The target is the archaeal Trm112p-like protein.

Target sequence: MMFRLMDLLACPICKSFPLKLLIFKKGESRKVGKPPKCEEYCGYDGKSVSELDRLHCDICAKVEIIDGMLICPSCGRWYPIEEEIPRMMPDEFREKDEELKFLKKHASAIPSEILMNGKPFHL

Starting minibinder sequence: DEEFKEIFKEILDLFEEAMTDKEIRQAFRVAYGLFYMAVYGFKDPDKREEAFEILKKIKSLARELIKGKIDTEEFLKEFEKAIFELEELLKQ

Backbone model:
């Protein structure tokens, strides 16, 4: 997942935009060419584009997010990022045992509020 | 299975480049969950093959938008058609 995708993602349940990003593992991007321009939200700096005096798109475009988490600040739902892909499914398609395994694997990097009270599953 | 993951990543790469207009970004935000389910959610082989053909259409639409062969209005019309096809396929 590239930081650019944060400008394109909203909570599939409550439609809130932007989402909060947590990075657990990152690597070097293999993409070449001109870095993409964010229109509304800069996922790299975690701020609206309109709030930034300077963009770091050359640096941003070199990063691939391998594992992480997306958090909806409105409803408290979280969504795993695994193998470079955000898994943003409705609750009924999420398997509890796999989702709890993901929380346990990354527990030291996840805020207590999400670990203990996150939706649809928490520890 | 690898074939679906590969086309999905290719489509995401194209969307990161193509999705500059607000209307297109909003359409994608609404459609992402359905798009993800089309790639990873089907168990029926015939439905998976139909979903794969729709994904190829979406990939082609993104390429045409980047090349300037279609505009925002044309892209939205065809993208929304493709998303509707995926939605109907999931209901079967």
């Amino acid at each position: 997942m590239m930081f650019r995708l944060m400008d394109l993602l909203a909570c599939p349940i409550c439609k809130s935009f932007p989402l909060k990003l947590l990075i657990f593992k990152k690597g070097e991007s293999r993409k070449v060419g001109k870095p993409p321009k964010c229109e509304e939200y800069c996922g790299y700096d975690g701020k609206s584009v309109s709030e930034l005096d300077r963009l770091h798109c050359d640096i941003c475009a070199k990063v691939e997010i391998i594992d992480g988490m997306l958090i909806c600040p409105s409803c408290g739902r979280w969504y795993p990022i695994e193998e470079e892909i955000p898994r943003m499914m409705p609750d009924e398609f999420r398997e509890k045992d796999e989702e709890l395994k993901f929380l346990k694997k990354h527990a030291s990097a996840i805020p207590s509020e999400i670990l203990m009270n996150g939706k649809p599953f928490h520890l | 299975d690898e074939e679906f993951k590969e086309i999905f990543k290719e489509i995401l790469d194209l969307f990161e480049e193509a999705m500059t207009d607000k209307e297109i970004r909003q359409a994608f935000r609404v459609a992402y969950g359905l798009f993800y389910m089309a790639v990873y959610g089907f168990k029926d082989p015939d439905k998976r093959e139909e979903a794969f053909e729709i994904l190829k259409k979406i990939k082609s639409l993104a390429r045409e938008l980047i090349k300037g062969k279609i505009d925002t209005e044309e892209f939205l019309k065809e993208f929304e058609k493709a998303i509707f096809e995926l939605e109907e396929l999931l209901k079967q």

All structures and binding outcomes here are predictions, with no affinity measurements behind them.

The first variant puts alanine in place of Tyr36, which lies on the binder's second helix against target Ile85, Arg87 and Met89. It is superior by the score and is carried forward. Ala36 touches only Met89, but binder Lys5, Lys9 and Met37 gain contacts with target Ile85, the Glu83 backbone and Pro90, respectively. Removing the bulky ring probably lets the helices settle differently.

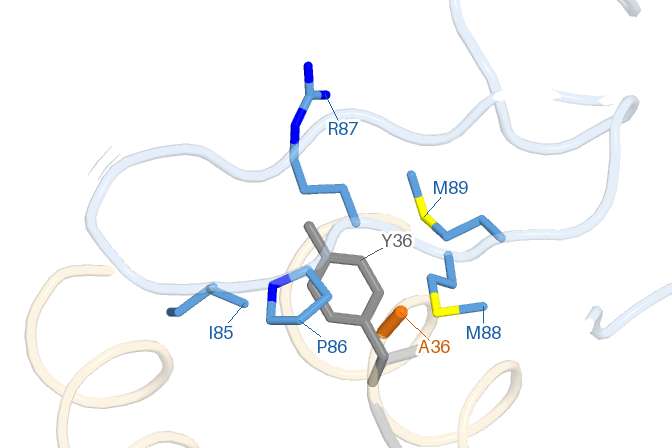
Alanine (orange) in place of binder Tyr36 (gray), with target residues Ile85 through Met89 in blue. Each close-up shows one of several predicted models, with close polar atoms joined by dashes; only those that persist from model to model count as bonds in the text.

Next come arginine in place of loop residue Asp21 and phenylalanine in place of Arg63 on the third helix, neither in steady contact with the target. The pair is predicted to diminish binding. The new residues make no lasting contact either, yet binder Met19 loses its backbone hydrogen bond to target Arg4, suggesting an indirect effect on the loop.

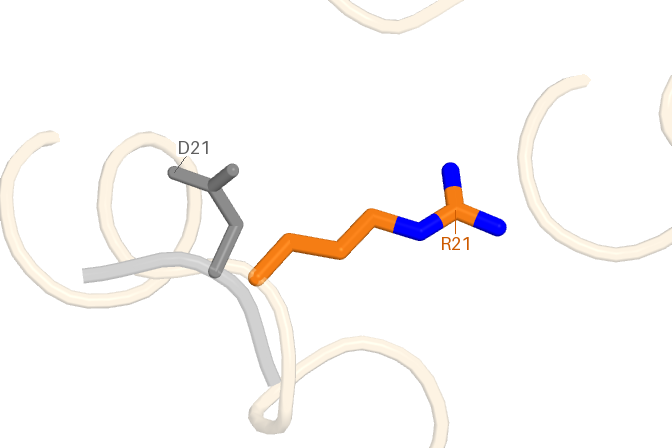
Arginine in place of binder Asp21, with no target residue near enough to draw.

Glu16, on the binder's first helix, touches target Met2 and Arg4 and pairs with Lys31, while binder Met19 touches target Leu8; both make backbone hydrogen bonds to Arg4. With glutamine in place of Glu16 and arginine in place of Met19, the design is far inferior by the score. The pose changes and neither residue holds the target. A lost acid and an added base plausibly both suit this positive patch poorly.

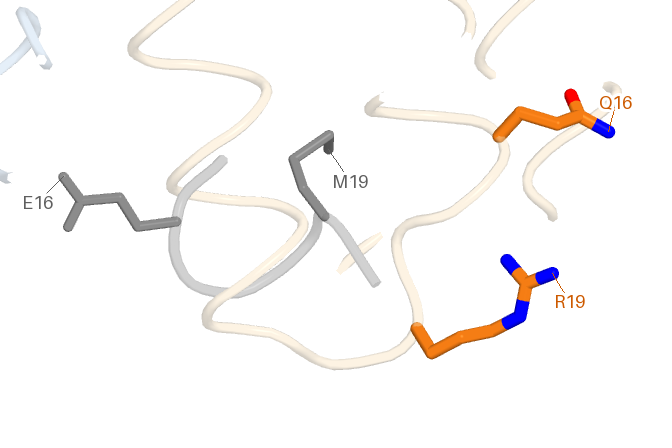
Glutamine and arginine in place of binder Glu16 and Met19, with the binders superimposed.

Glutamate in place of Asp13, the first-helix salt-bridge partner of target Lys31, comes with asparagine in place of the noncontacting Asp21. Predicted binding diminishes. Glu13 still touches Lys31 but forms no salt bridge here, which may matter, although the loop replacement could also contribute.

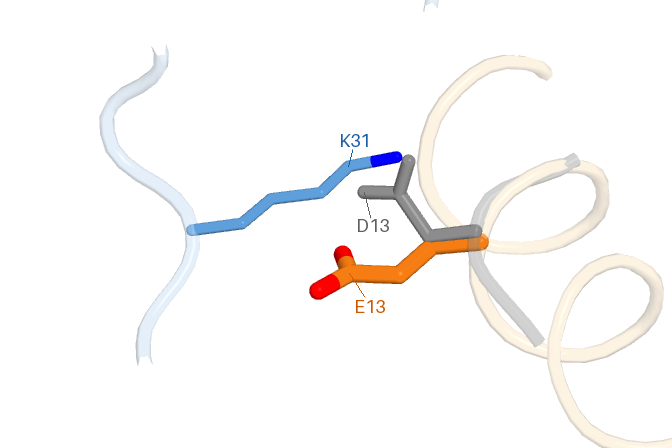
Glutamate in place of binder Asp13, beside target Lys31.

On the first helix, binder Leu12 rests against target Leu5, and binder Phe15 grazes target Leu8. Arginine in place of Leu12 with leucine in place of Phe15 is predicted to diminish binding greatly. No reliable docking arrangement emerges, so I can only suspect that a charge among leucines, or the missing ring, disrupts hydrophobic packing.

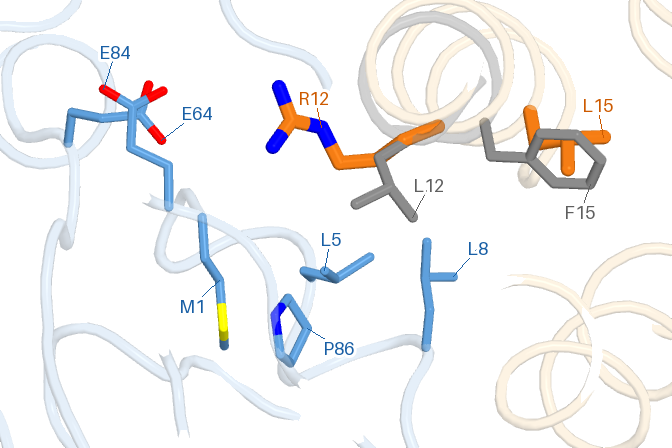
Arginine and leucine in place of binder Leu12 and Phe15, near target Leu5, Leu8 and Pro86.

Another variant has glutamate in place of Asp13 and arginine in place of Glu16, changing both partners of target Lys31. By the score, it is far inferior. Glu13 keeps the salt bridge this time, whereas Arg16 merely lies against target Arg4, and binder Met19 loses its hydrogen bond. Repulsion around Arg16 is a likely contributor.

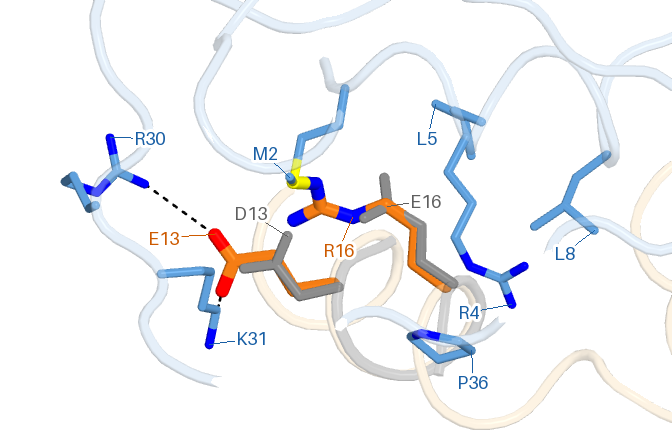
Glutamate and arginine in place of binder Asp13 and Glu16, near target Met2, Arg4 and Lys31.

Lysine in place of the same Glu16 is then paired with leucine in place of Phe8, a first-helix neighbor of target Ile85. This is inferior by the score to the best design so far. The leucine retains Ile85, and Lys16 finds target Asp7, but the bridge from position 16 to Lys31 and the hydrogen bonds to Arg4 disappear. The new ion pair apparently cannot compensate.

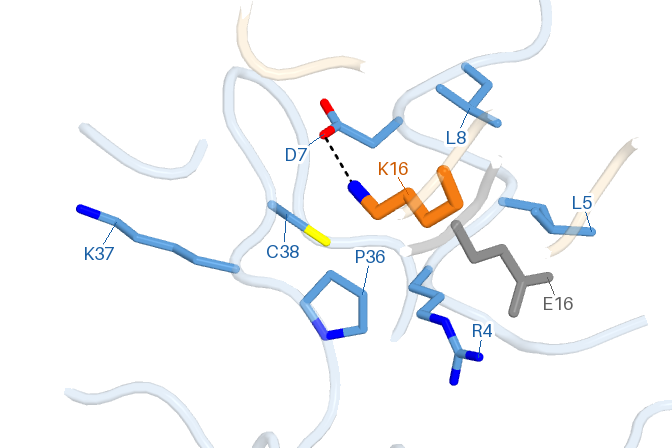
Lysine in place of binder Glu16, with target Arg4, Leu5, Asp7 and Leu8.

On the second helix, leucine goes in place of Ile24, which has no stable target contact, and methionine in place of Phe28, which touches target Leu8. Together they are predicted to boost binding, and both stay. Met28 keeps that contact, Leu24 makes none, and binder Arg29 gains a salt bridge to target Asp7. Flexible methionine may ease the fit, though neither replacement is tested alone.

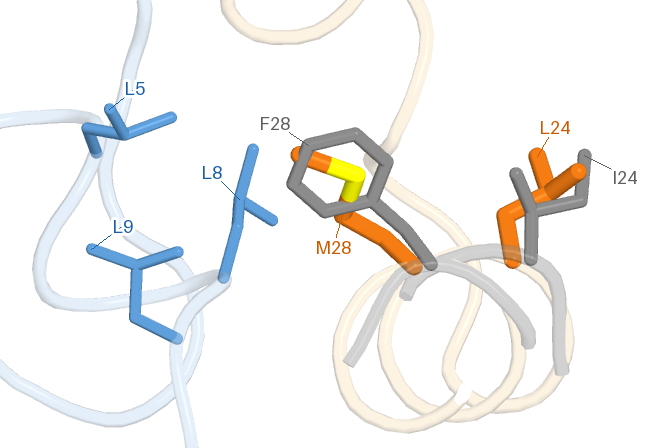
Leucine and methionine in place of binder Ile24 and Phe28, with target Leu5, Leu8 and Leu9.

The third helix receives lysine in place of Phe52 and alanine in place of Ser60, both off the interface. The variant is superior by the score and becomes the best design so far. The contacts are unchanged and offer no explanation; alanine's preference for helices or a more polar surface might help the fold.

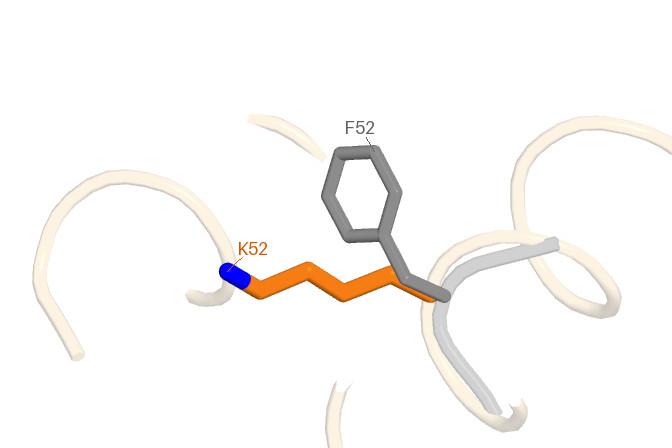
Lysine in place of binder Phe52, with no target residue nearby.

On the second helix, Arg25 touches target Leu8 and Glu39 and pairs with Glu40, while binder Tyr40 covers target Ile85, Arg87 and Met89. Histidine in place of Arg25 and valine in place of Tyr40 sharply diminish predicted binding. The pose shifts and both positions lose their hold. The shorter side chains probably lack reach, and histidine is largely uncharged.

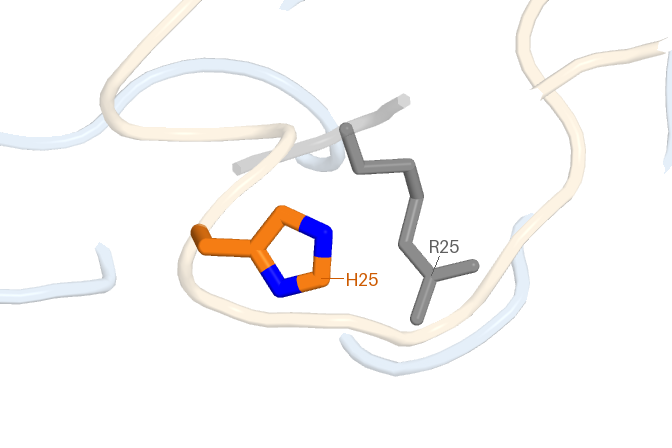
Histidine in place of binder Arg25, with the binders overlaid.

Arginine in place of Asp13 and lysine in place of Glu16 reverse both charges facing target Lys31. The result is far inferior by the score, and the binder cannot be placed with confidence. Repulsion from target Lys31 and Arg4 would fit the earlier variants.

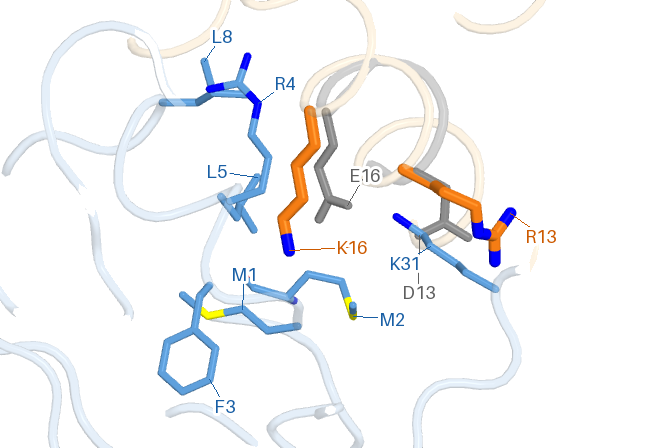
Arginine and lysine in place of binder Asp13 and Glu16, overlaid on the earlier pose near target Arg4 and Lys31.

Leucine in place of Glu17 alters a first-helix residue that only brushes target Pro36. Predicted binding is essentially unchanged, and Glu17 stays. Leu17 skims target Lys34 and Pro36, probably too peripherally to matter. Elsewhere, a hydrogen bond to target Met2 appears and a salt bridge to target Glu84 goes.

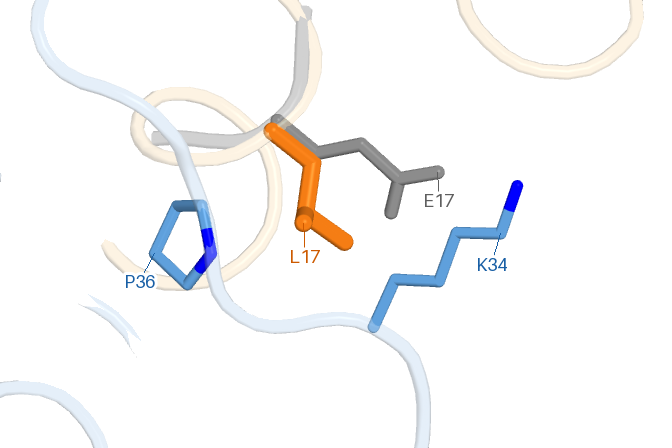
Leucine in place of binder Glu17, beside target Lys34 and Pro36.

Arg29, on the second helix, bridges target Asp7 and Glu40, bonds to the Asp7 backbone and lies along Leu8, Leu9, Ala10 and Phe17. Binder Tyr32 meets target Leu9, Pro86 and Met88 and bonds to the Pro86 backbone. Leucine in place of Arg29 with isoleucine in place of Tyr32 is predicted to diminish binding severely. Between them, the new residues touch only target Leu8 and Leu9, suggesting that hydrophobicity cannot substitute for reach and polar tips.

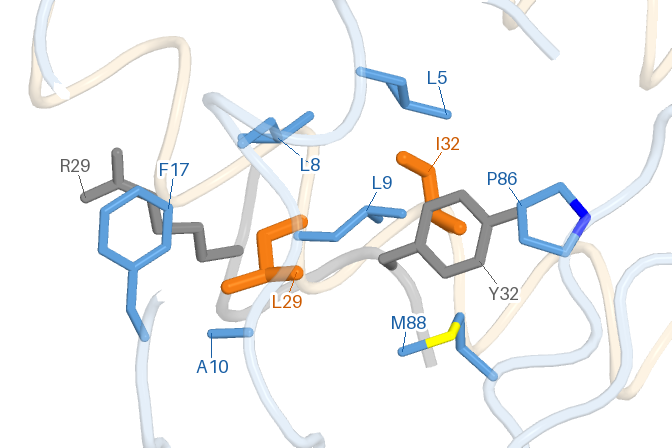
Leucine and isoleucine in place of binder Arg29 and Tyr32, with target Leu8, Leu9, Phe17 and Pro86.

Farther along that helix, leucine goes in place of Gly33, which lightly touches target Met88 and Met89, and phenylalanine in place of Met37, which meets target Met89, Pro90 and Phe93. This variant is far inferior by the score. Leu33 reaches target Pro12, but Phe37 misses Pro90, and binder Met28, Arg29 and Ala36 each lose contacts. The added bulk may wedge the helix away.

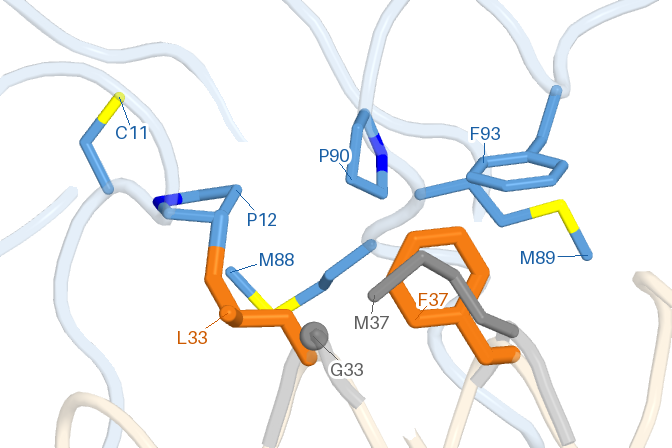
Leucine and phenylalanine in place of binder Gly33 and Met37, near target Pro12, Met89 and Phe93.

Lys5, on the first helix, pairs with target Glu83 and touches Ile85; binder Met19 holds target Arg4 and Leu8. With isoleucine in place of Lys5 and serine in place of Met19, predicted binding diminishes greatly. Ile5 scarcely reaches Ile85, and Ser19 has no persistent contact. Losing the ion pair, the loop's anchor or both could be responsible.

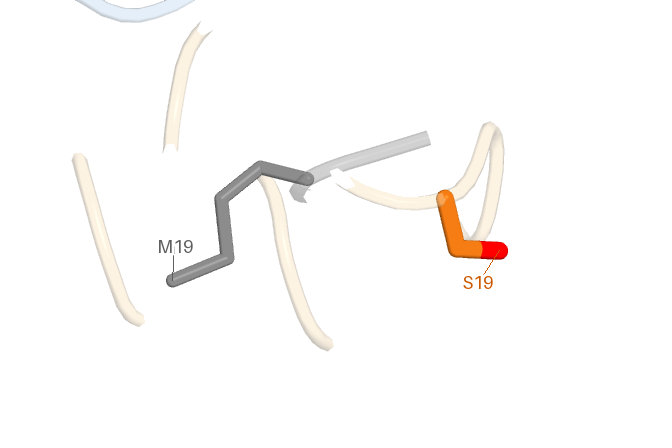
Serine in place of binder Met19, with the binders superimposed.

Lysine in place of Arg25 keeps a positive charge beside target Leu8, Glu39 and Glu40. It is inferior by the score. Lys25 nevertheless forms salt bridges with target Asp7, Glu39 and Glu40, while binder Arg29 loses its own to Asp7. The two may compete, or arginine's broad tip may simply fit better.

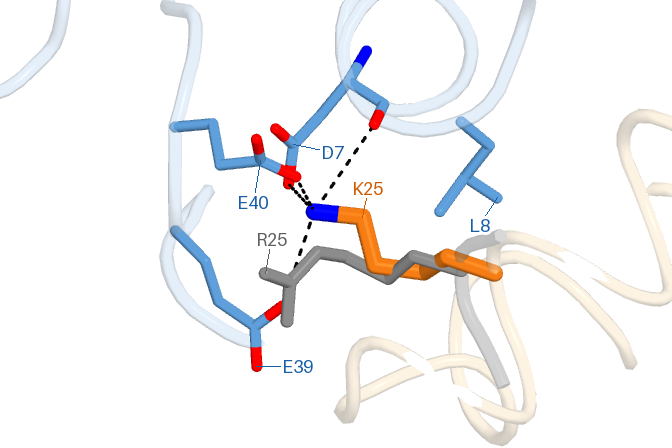
Lysine in place of binder Arg25, with target Asp7, Leu8, Glu39 and Glu40.

Glutamate in place of Ala36, whose only target contact is Met89, is predicted to diminish binding greatly. Yet Glu36 pairs with target Arg87 and hydrogen-bonds to the backbone of Met88 and Met89, so the contacts do not explain the result. Stripping water from a partly buried carboxylate may cost more than those bonds return.

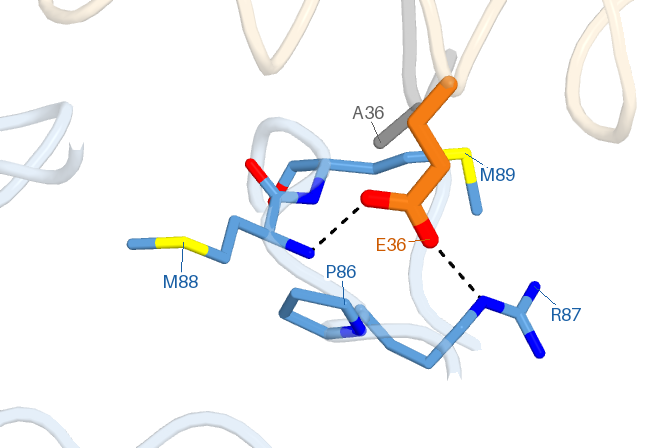
Glutamate in place of binder Ala36, beside target Pro86 through Met89.

Arginine in place of Lys5 lengthens the base next to target Glu83 and Ile85. The variant is level by the score, so lysine remains. Arg5 makes the same contacts, suggesting that either long, positive side chain serves.

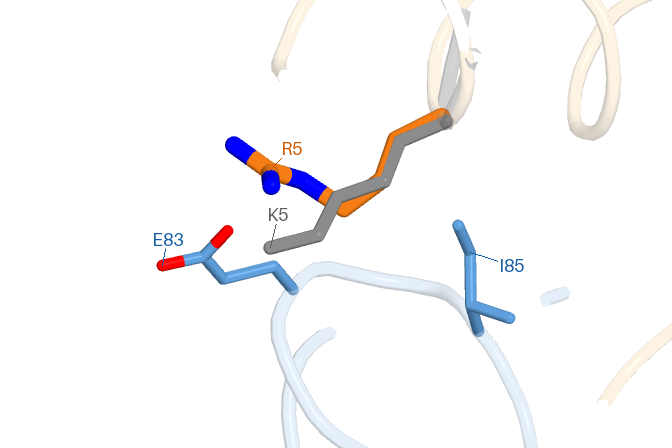
Arginine in place of binder Lys5, with target Glu83 and Ile85.

Asparagine in place of Arg29, the partner of target Asp7 and Glu40, accompanies leucine in place of Tyr40, which covers target Ile85, Arg87 and Met89. The pair is far inferior by the score. Asn29 touches target Ala10 and bonds to the Leu8 backbone but forms no salt bridges, and Leu40 loses Ile85. Binder Arg25 picks up Asp7, apparently too little to offset the lost charge and surface.

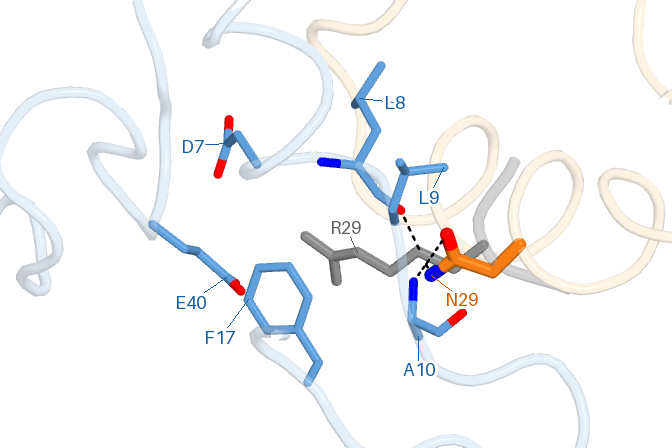
Asparagine in place of binder Arg29, with target Asp7, Leu8, Ala10 and Glu40.

The best design overall carries alanine in place of Tyr36, leucine in place of Ile24, methionine in place of Phe28, lysine in place of Phe52 and alanine in place of Ser60. It is far superior to the start by the score, and its interface is confidently predicted.

Final sequence: DEEFKEIFKEILDLFEEAMTDKELRQAMRVAYGLFAMAVYGFKDPDKREEAKEILKKIKALARELIKGKIDTEEFLKEFEKAIFELEELLKQ

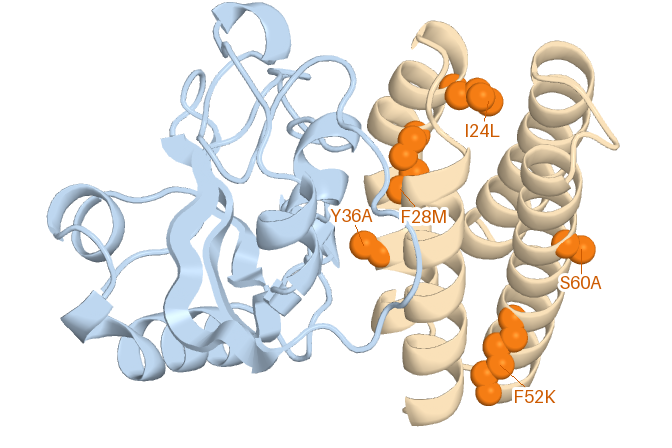
The final complex, with the target pale blue, the binder pale orange and the replaced side chains as orange spheres.

The predictions favor a binder that covers this target's hydrophobic surface with two helices and matches the surrounding charges. On the first helix, that means bases at positions 5 and 9 for target Glu83 and Glu84, hydrophobic residues at 8 and 12 for target Ile85 and Leu5, and acids at 13 and 16 for target Lys31. Binder Met19 ties the following loop to target Arg4 and Leu8.

On the second helix, they favor arginines at 25 and 29 for target Asp7 and Glu40, tyrosines at 32 and 40 along target Ile85 through Met89, methionines at 28 and 37, and small residues at 33 and 36. Alanine at 36 and arginine at 25 are supported by single replacements; most other preferences rest on pairs or on contacts alone. The predictions argue against positive charges facing target Arg4 and Lys31, shortening the binder's interface arginines or its tyrosines at 32 and 40, and placing bulk or an acid at position 36, even when that adds contacts.